This site poses a problem of mixed chemistry. Two helices of the target offer greasy ground around Leu46, Ala50 and Ala67, studded with positive charges at Arg42, Lys49, Arg65 and Arg73. Beside them, a loop carries acids at Asp82 and Asp83. A binder has to satisfy all three without setting like charges against each other.

The target is a DUF982 domain-containing protein from Pseudorhizobium: MRDLCFLAPVPIVVGVGYPAQIESVLGATAFLNDRPSWQRDRLYSLALKACRAALAGEIEAETARTAFTAFARRHGLLAYEDDHLPAILTDAPADARQPV

The binder is a nanobody, which reaches the target mainly through its three variable loops, CDR1 to CDR3. The starting design is: EVQLVESGGGVVQPGGSLRLSCAASGSDFEYIIMAWYRQAPGKQRELVALISIDGRTKSADSVKGRFTISRVNAKDTVYLQMNSLRPEDTALYYCYMAALVDDDFRAYWGQGTLVTVSS

Folding the sequences together gives this model.
Amino acid sequence: MRDLCFLAPVPIVVGVGYPAQIESVLGATAFLNDRPSWQRDRLYSLALKACRAALAGEIEAETARTAFTAFARRHGLLAYEDDHLPAILTDAPADARQPV
Amino acid sequence: EVQLVESGGGVVQPGGSLRLSCAASGSDFEYIIMAWYRQAPGKQRELVALISIDGRTKSADSVKGRFTISRVNAKDTVYLQMNSLRPEDTALYYCYMAALVDDDFRAYWGQGTLVTVSS
Repeated sequence: MRDLCFLAPVPIVVGVGYPAQIESVLGATAFLNDRPSWQRDRLYSLALKACRAALAGEIEAETARTAFTAFARRHGLLAYEDDHLPAILTDAPADARQPV
Repeated sequence: EVQLVESGGGVVQPGGSLRLSCAASGSDFEYIIMAWYRQAPGKQRELVALISIDGRTKSADSVKGRFTISRVNAKDTVYLQMNSLRPEDTALYYCYMAALVDDDFRAYWGQGTLVTVSS
């Protein structure tokens, strides 16, 4: 099973520690599965569905990243905003995934 | 079946502007993430701009400040405003949509609209 690395990590803070860097769709999925029930709102459900769809190869990893980030933003879990969108190299929707 | 149809491509001089549009047709769908990708001859396809499900937009560094993605009052139409065009922006531009359809996220691609920036 692929990790589907993000082009830029998502900086997550839970509590008072240093930010954790979520670097992949698999990492985002693990983080979502560990959320307490009061964070499991509509954006949680959408983020989890997007991450699972990306792991299944149905959508692009950066699409899942933005859904995950929207969830994290809503719950105050983003350490900082990052509006940059690094270049992503994709071939065809079904055949993409060779990093250069 | 959902189809994405791009339009607005063409030939323009450097420094010019174009506005691409992408219309989705077909099934009703919910919670949309929309994006524009581009592919120049002999190069890999790259993400140019994206709108997340919460309405936040992002652009690639190579086009930041020059290209703006938008979706205003239309759930099934997205635009890419391209300003200060350069010859290296010459590419086939693809609309992309990830949408929740019957409780599953699915990806949809347009056939592409050609943008040529010639000096």

Everything here, structures and binding effects alike, is computed; none of it is an experimental finding. Numbering runs sequentially along each chain.

At the start, the binder's Phe105 (CDR3) lies over Leu46, Lys49, Ala50 and Ile59 of the target, while its Asp54 (CDR2) forms a salt bridge with Arg73. Its Arg56 and Lys58 (both CDR2) sit near target arginines as well as target acids.

## Design 1: positions 30 and 100

Following p.Glu30Gln and p.Leu100Phe, how does the binder compare with the starting design in its binding to the target?

It is predicted to bind worse, so the starting design remains the reference. In CDR1, Glu30 loses its salt bridge with the target's Arg42, and Gln30 rests on Leu46 instead. In CDR3, Phe100 gains packing on Leu46, Lys49, Ala50 and Ala53, but the binder shifts and Tyr31 leaves Arg42 and Leu46. Losing a charge pair probably hurts, though the two mutations can't be separated.

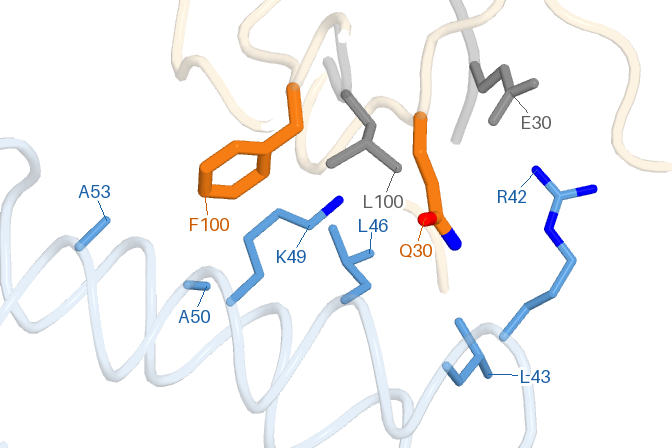
Close-up of p.Leu100Phe and p.Glu30Gln near target residues Arg42, Leu46, Lys49 and Ala50, with the old side chains gray, the new ones orange and the target's residues blue. Only one of the repeated predictions is pictured each time, with dashes for its possible hydrogen bonds; the description keeps to bonds found in a majority of the models.

## Design 2: positions 56 and 58

Give me a call on p.Arg56Pro with p.Lys58Arg, both in CDR2: keep, cut, or indifferent?

Keep; binding is predicted to improve, and this becomes the best design so far. Arg56 had salt bridges with Glu81 and Asp83 but crowded the target's Arg73; Pro56 simply packs on Arg73. Arg58 gains a salt bridge with Glu62 and packs on Arg65, Asp83 and Leu85. Relief of like charge at position 56 may contribute.

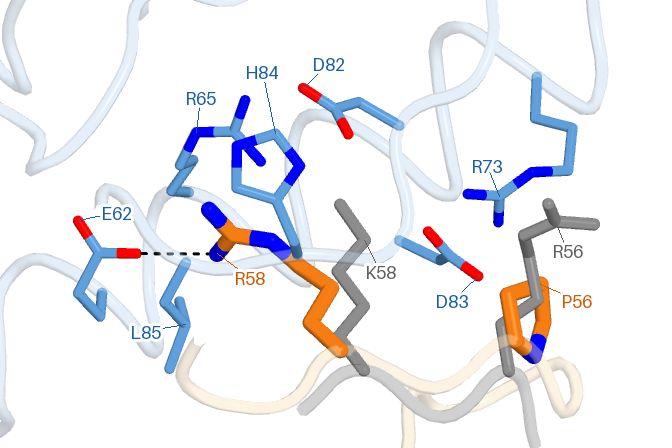
Close-up of p.Lys58Arg and p.Arg56Pro, with target residues including Glu62, Arg65, Arg73 and Asp83.

## Design 3: positions 58 and 103

What is the net effect on binding when the best design so far is altered to give the p.Arg58His, p.Asp103Tyr variant?

No net effect is predicted, and the best design so far is kept. His58 only grazes Asp83, and Tyr103 (CDR3) loses the salt bridge with Lys49 while its backbone still hydrogen-bonds to that residue. The binder shifts, and Thr57 gains a backbone hydrogen bond with His84. The contacts don't explain why such losses cost so little.

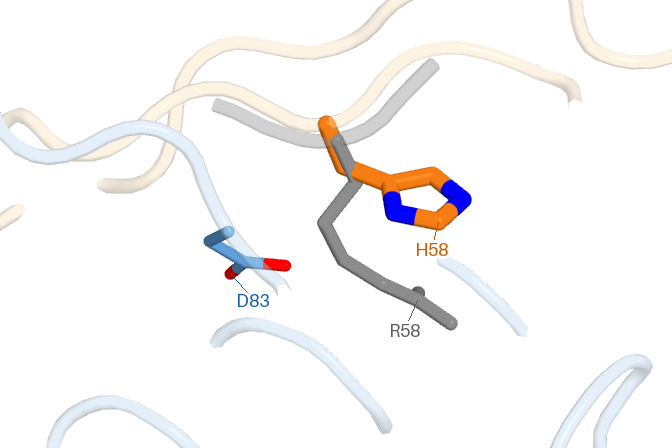
Close-up of p.Arg58His near the target's Asp83, with the old binder laid onto the new pose.

## Design 4: positions 50, 59 and 100

True or false: p.Leu50Val, p.Ser59Ile and p.Leu100Val together would cost the binder some of its binding to the target.

False; the prediction is a gain, and all three mutations are carried forward. Yet Val50 (CDR2) touches Thr66 more lightly than Leu50 did, Val100 (CDR3) touches Leu46 only lightly, and Ile59 (CDR2) keeps the same backbone hydrogen bonds with Asp83 and Leu85. The contacts don't account for the gain, and no single mutation can claim it.

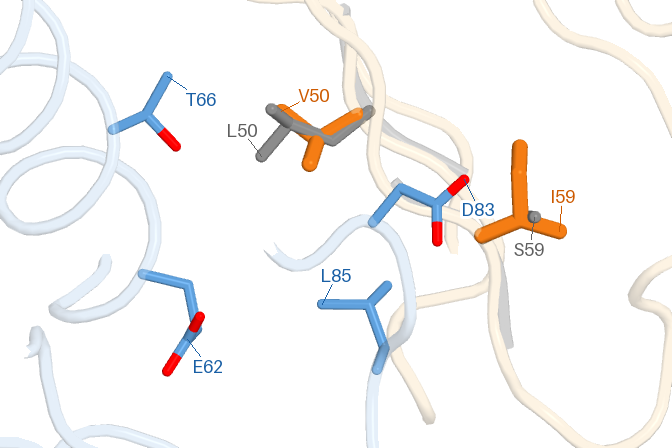
Close-up of p.Ser59Ile and p.Leu50Val, with the target's Glu62, Thr66, Asp83 and Leu85.

## Design 5: positions 58 and 59

Following p.Arg58Tyr and p.Ile59Tyr, how does the binder compare with the best design so far in its binding to the target?

It is predicted to bind far worse, and the best design so far stands. Arg58 had been pairing with Glu62 and hydrogen-bonding to the backbone of His84. With two tyrosines here, the model can't place the binder reliably, so there are no new contacts to read. Tyrosine's lack of positive charge beside these acids is a likely handicap.

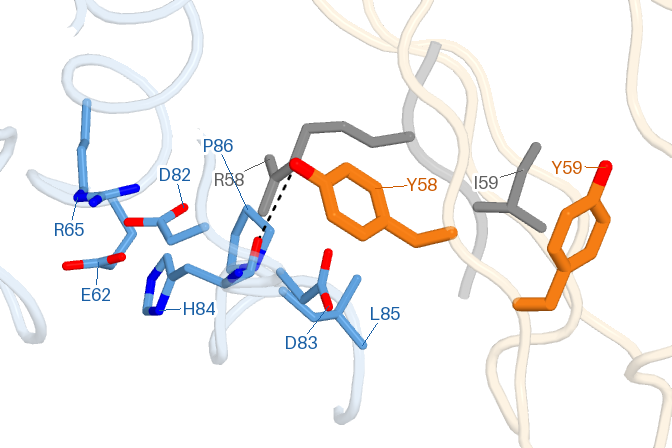
Close-up of p.Arg58Tyr and p.Ile59Tyr, with target residues including Glu62, Asp82, Asp83 and Leu85.

## Design 6: positions 31 and 58

Give me a call on p.Tyr31Val with p.Arg58Lys: keep, cut, or indifferent?

Cut; binding is predicted to worsen badly, and the reference is unchanged. Tyr31 (CDR1) had packed on the target's Leu46, and Arg58 had held Glu62. Again the model settles on no trustworthy placement. Valine is smaller than tyrosine and has no ring, which may leave Leu46 poorly covered, but lysine's share of the loss can't be isolated.

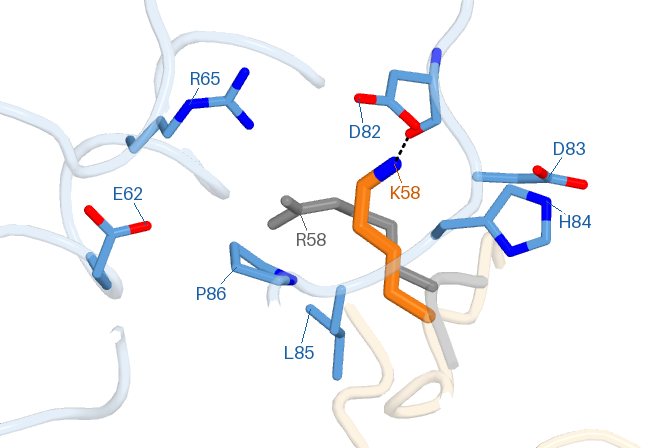
Close-up of p.Arg58Lys, with target residues including Glu62, Arg65, Asp83 and His84.

## Design 7: positions 54 and 58

What is the net effect on binding when the best design so far is altered to give the p.Asp54Tyr, p.Arg58Trp variant?

A net loss in binding is predicted, so neither mutation is kept. Tyr54 (CDR2) gives up the salt bridge with Arg73 and packs on Leu43. Trp58 abandons Glu62 for Leu7, and the binder shifts. Two charge pairs are exchanged for greasy contacts, which is probably a poor trade here.

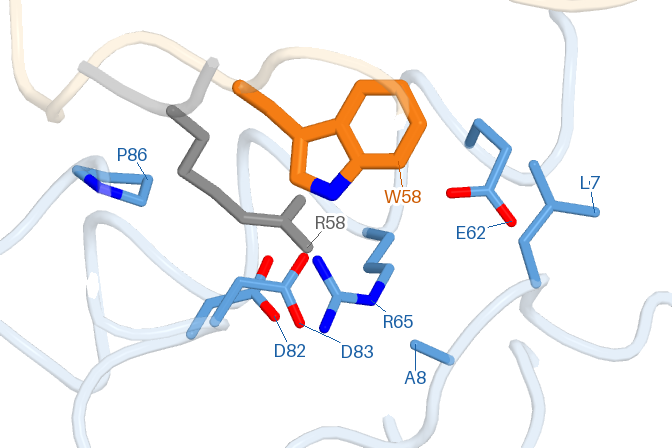
Close-up of p.Arg58Trp, with target residues including Leu7, Glu62, Arg65 and Asp83.

## Design 8: positions 56 and 106

True or false: p.Pro56Tyr with p.Arg106Trp would cost the binder some of its binding to the target.

True; a large loss is predicted, and the best design so far remains. This is puzzling, because Tyr56 packs on Arg73 and Asp83 and adds hydrogen bonds to Glu81 and the backbone of Asp83, while Trp106 (CDR3) packs on the target's tail at Arg97, Gln98 and Pro99. But the binder shifts, and Tyr31 leaves Leu46 while Ile33 leaves Ala67. Perhaps the added bulk forces that move.

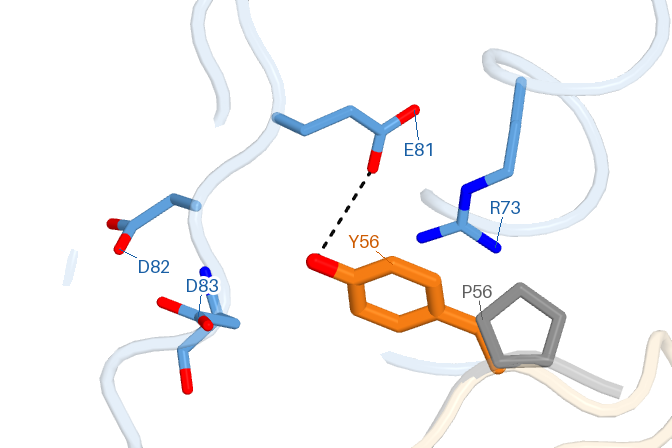
Close-up of p.Pro56Tyr, with the target's Arg73, Glu81, Asp82 and Asp83.

## Design 9: positions 31 and 106

Following p.Tyr31Ile and p.Arg106Leu, how does the binder compare with the best design so far in its binding to the target?

It is predicted to bind far worse, and the mutations are dropped. Ile31 finds no lasting contact where Tyr31 had covered Leu46. Leu106 reaches Arg97, but the binder shifts and Ile53 (CDR2) leaves Leu46 and Ala67. Isoleucine, greasy but without a ring, seems a poor stand-in for tyrosine, though position 106 changes too.

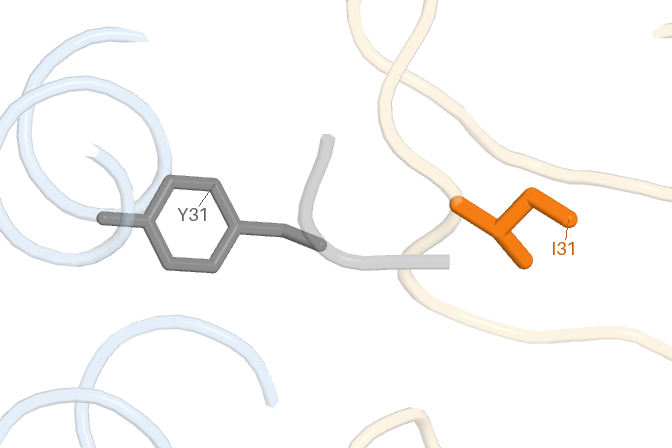
Close-up of p.Tyr31Ile, with the old binder laid onto the new pose and no target residue close enough to be drawn.

## Design 10: positions 33, 53 and 59

Give me a call on p.Ile33Trp, p.Ile53Tyr and p.Ile59Leu: keep, cut, or indifferent?

Cut; a severe drop in binding is predicted, and the reference holds. Trp33 (CDR1) still packs on Thr63, Thr66 and Ala67, and Leu59 keeps its backbone hydrogen bonds. Tyr53 moves from Leu46 and Ala67 to Leu43 and Ala70. Nearby, Asp54 leaves Ala70 and Tyr96 stops packing on Thr63. The larger rings may crowd their neighbors.

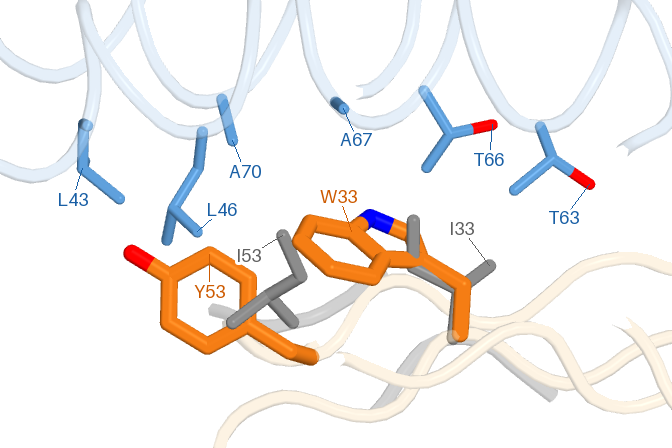
Close-up of p.Ile33Trp and p.Ile53Tyr, with target residues including Leu43, Leu46, Thr66 and Ala67.

## Design 11: positions 58 and 96

What is the net effect on binding when the best design so far is altered to give the p.Arg58Ser, p.Tyr96His variant?

A large net loss is predicted, so the best design so far stays. Ser58 keeps only Leu85, having no charge to offer Glu62. In CDR3, Tyr96 had hydrogen-bonded to Thr63 and to the backbone of Glu60; His96 merely brushes both residues. Both losses plausibly matter, and they can't be told apart.

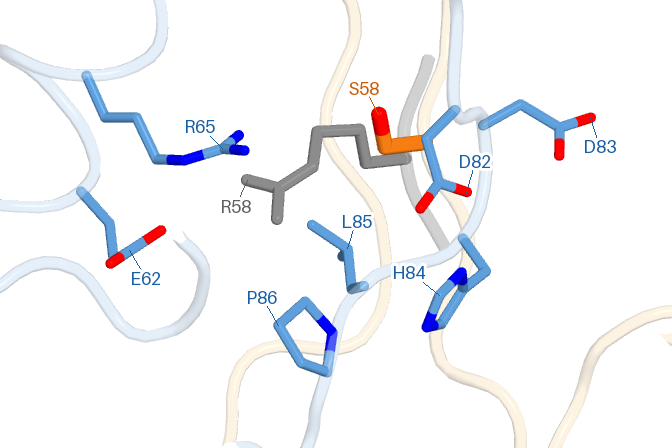
Close-up of p.Arg58Ser, with target residues including Glu62, Arg65, Asp83 and Leu85.

## Design 12: positions 58 and 96

True or false: p.Arg58Thr with p.Tyr96Leu would cost the binder some of its binding to the target.

True; the predicted loss is large, and nothing is carried forward. The model offers no dependable placement. What is given up is clear, though: leucine's side chain can't make Tyr96's hydrogen bonds to Glu60 and Thr63, and threonine can't supply Arg58's charge.

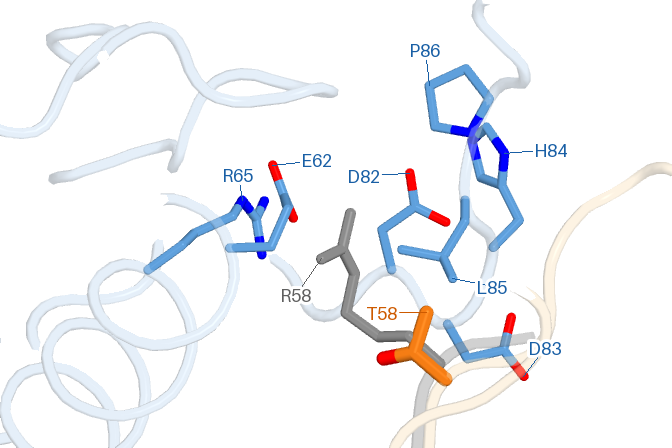
Close-up of p.Arg58Thr laid onto the earlier design's pose, with target residues including Glu62, Arg65, Asp83 and His84.

## Design 13: positions 52, 105 and 106

Following p.Ser52Gly, p.Phe105Leu and p.Arg106Tyr, how does the binder compare with the best design so far in its binding to the target?

It is predicted to bind far worse, and the reference is unchanged. Leu105 still packs on Lys49, Ala50 and Ile59 but loses Leu46. Gly52 (CDR2) just grazes Thr66, and Tyr106 finds no stable partner. Leucine's lack of an aromatic ring may weaken the cover at position 105, though three mutations share the result.

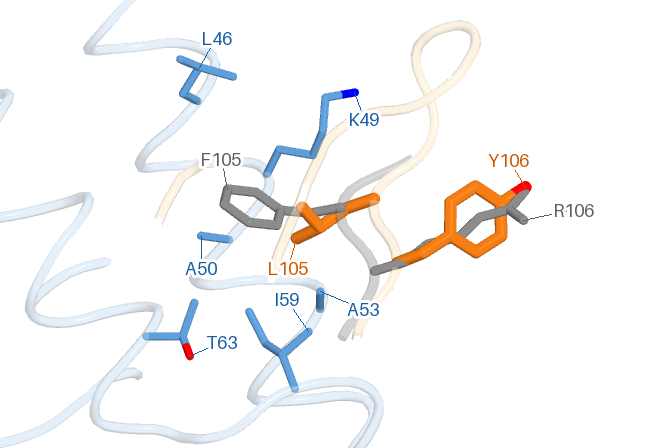
Close-up of p.Phe105Leu and p.Arg106Tyr, with target residues including Leu46, Lys49, Ala50 and Ile59.

## Design 14: positions 56 and 105

Give me a call on p.Pro56Ser with p.Phe105Trp: keep, cut, or indifferent?

Keep; binding is predicted to improve, and this is now the best design so far. Ser56 hydrogen-bonds to Arg73. Trp105 keeps all of Phe105's packing and adds a hydrogen bond to the backbone of Leu46. Glu30 also regains its salt bridge with Arg42, while Ile59 loses its backbone hydrogen bonds. Tryptophan's larger ring with a polar group probably suits this patch, but the two mutations arrive together.

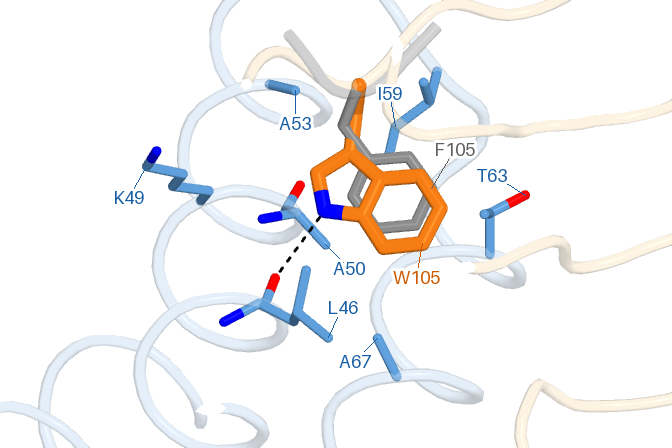
Close-up of p.Phe105Trp, with target residues including Leu46, Lys49, Ala50 and Ile59.

## Design 15: positions 33, 56 and 105

What is the net effect on binding when the best design so far is altered to give the p.Ile33Ser, p.Ser56Glu, p.Trp105Ser variant?

A large net loss is predicted, and the mutations are discarded. Ser33 hydrogen-bonds to Thr66 but leaves Thr63 and Ala67. Glu56 packs on Arg73 yet sits close to Glu81, a like charge. Ser105 only skims the patch that Trp105 covered. It is probably too small to fill that space.

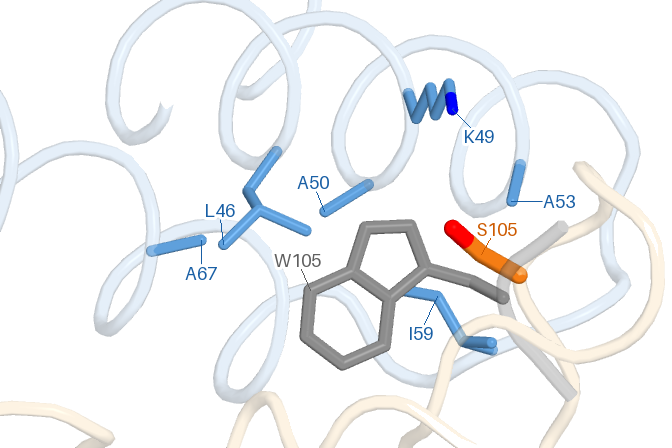
Close-up of p.Trp105Ser, with target residues including Leu46, Lys49, Ala50 and Ile59.

## Design 16: positions 54 and 56

True or false: p.Asp54Asn with p.Ser56Gly would cost the binder some of its binding to the target.

True; a loss is predicted, and the best design so far stands. Both mutations loosen the hold on Arg73: Asn54 barely meets it where Asp54 had a salt bridge, and Gly56 has no side chain to replace serine's hydrogen bond. Asparagine's missing charge is a likely part of the cost.

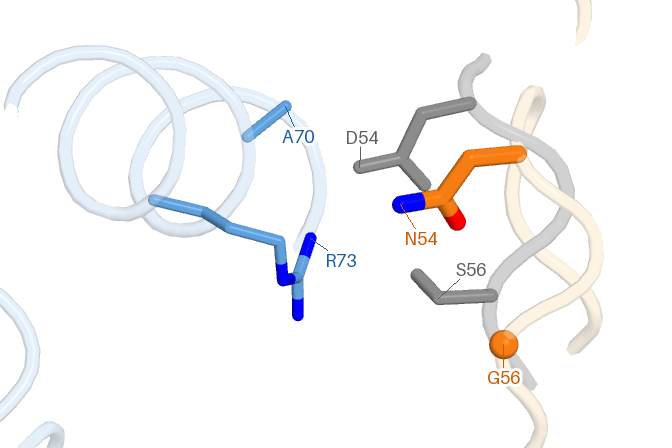
Close-up of p.Asp54Asn and p.Ser56Gly, with the target's Ala70 and Arg73.

## Design 17: positions 54, 59 and 96

Following p.Asp54Ser, p.Ile59Val and p.Tyr96Asp, how does the binder compare with the best design so far in its binding to the target?

It is predicted to bind worse, so the reference stays. Val59 restores backbone hydrogen bonds with Asp83 and Leu85, but Ser54 loses the salt bridge with Arg73, and Asp96 scarcely meets Glu60 and Thr63. An acid facing Glu60 is probably unwelcome, though the three effects remain entangled.

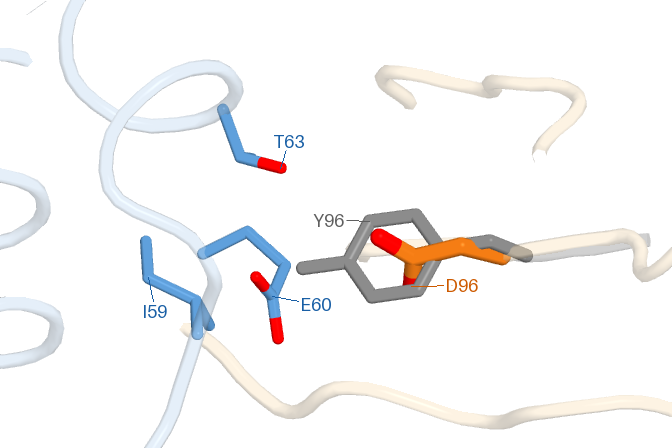
Close-up of p.Tyr96Asp, with the target's Ile59, Glu60 and Thr63.

## Design 18: positions 31 and 33

Give me a call on p.Tyr31Phe with p.Ile33Gly: keep, cut, or indifferent?

Cut; a steep fall in binding is predicted, and neither mutation is kept. Phe31 retains the ring yet loses Arg42 and Leu46, and Gly33 leaves Thr63, Thr66 and Ala67 uncovered. The whole binder shifts. Removing the side chain at position 33 may undo the fit, but the pair can't be split.

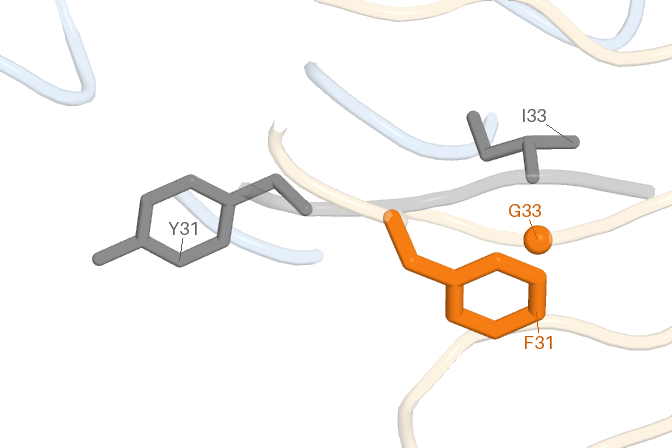
Close-up of p.Tyr31Phe and p.Ile33Gly, with the old binder laid onto the new pose and no target residue close enough to be drawn.

## Design 19: positions 58 and 105

What is the net effect on binding when the best design so far is altered to give the p.Arg58Lys, p.Trp105Phe variant?

A large net loss is predicted. Lys58 finds no lasting contact, and Phe105 keeps the packing but not the hydrogen bond to the backbone of Leu46. The binder shifts, and Glu30 loses Arg42. Since lysine is also positive, charge alone seems not to be enough at position 58.

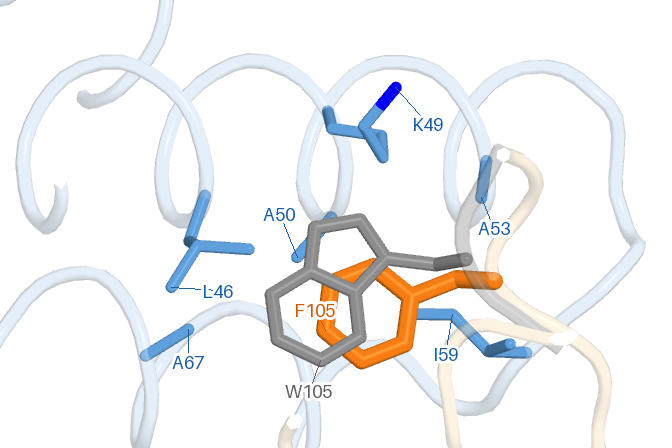
Close-up of p.Trp105Phe, with target residues including Leu46, Lys49, Ala50 and Ile59.

## What this target wants from a binder

The overall best is the design made by p.Pro56Ser and p.Phe105Trp, which also carries Val50, Arg58, Ile59 and Val100. It is predicted to bind far better than the starting design: EVQLVESGGGVVQPGGSLRLSCAASGSDFEYIIMAWYRQAPGKQRELVAVISIDGSTRIADSVKGRFTISRVNAKDTVYLQMNSLRPEDTALYYCYMAAVVDDDWRAYWGQGTLVTVSS

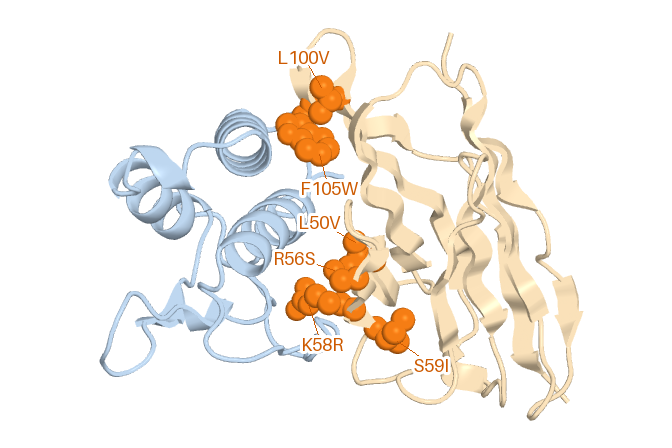
The whole final complex, with the target pale blue, the binder pale orange and the side chains that differ from the start shown as orange spheres.

The predictions favor a broad aromatic side chain at position 105, over Leu46, Lys49, Ala50 and Ile59. Tryptophan appears in the best design, while leucine and serine appear only in much weaker ones. Tyrosine is favored at 96, where its hydrogen bonds reach Glu60 and Thr63, and at 31, against Arg42 and Leu46. Isoleucine at 33 looks well sized for Thr63, Thr66 and Ala67, since both larger and smaller replacements accompany large losses.

Charge needs placing with care. Asp54 suits Arg73, and every design that replaces it is predicted to be weaker. Arginine at 58 suits Glu62 and the neighboring acids, although histidine came out level in one pairing. At 56, small serine is the best choice seen; bulky tyrosine and acidic glutamate both appear in far weaker designs.

Nearly all these mutations were tested in company, so each preference is a lead rather than a proof. What to avoid, on these predictions, is stripping charge from 54, shrinking 105, or trusting new contacts alone: several designs gain them and are still predicted to bind worse.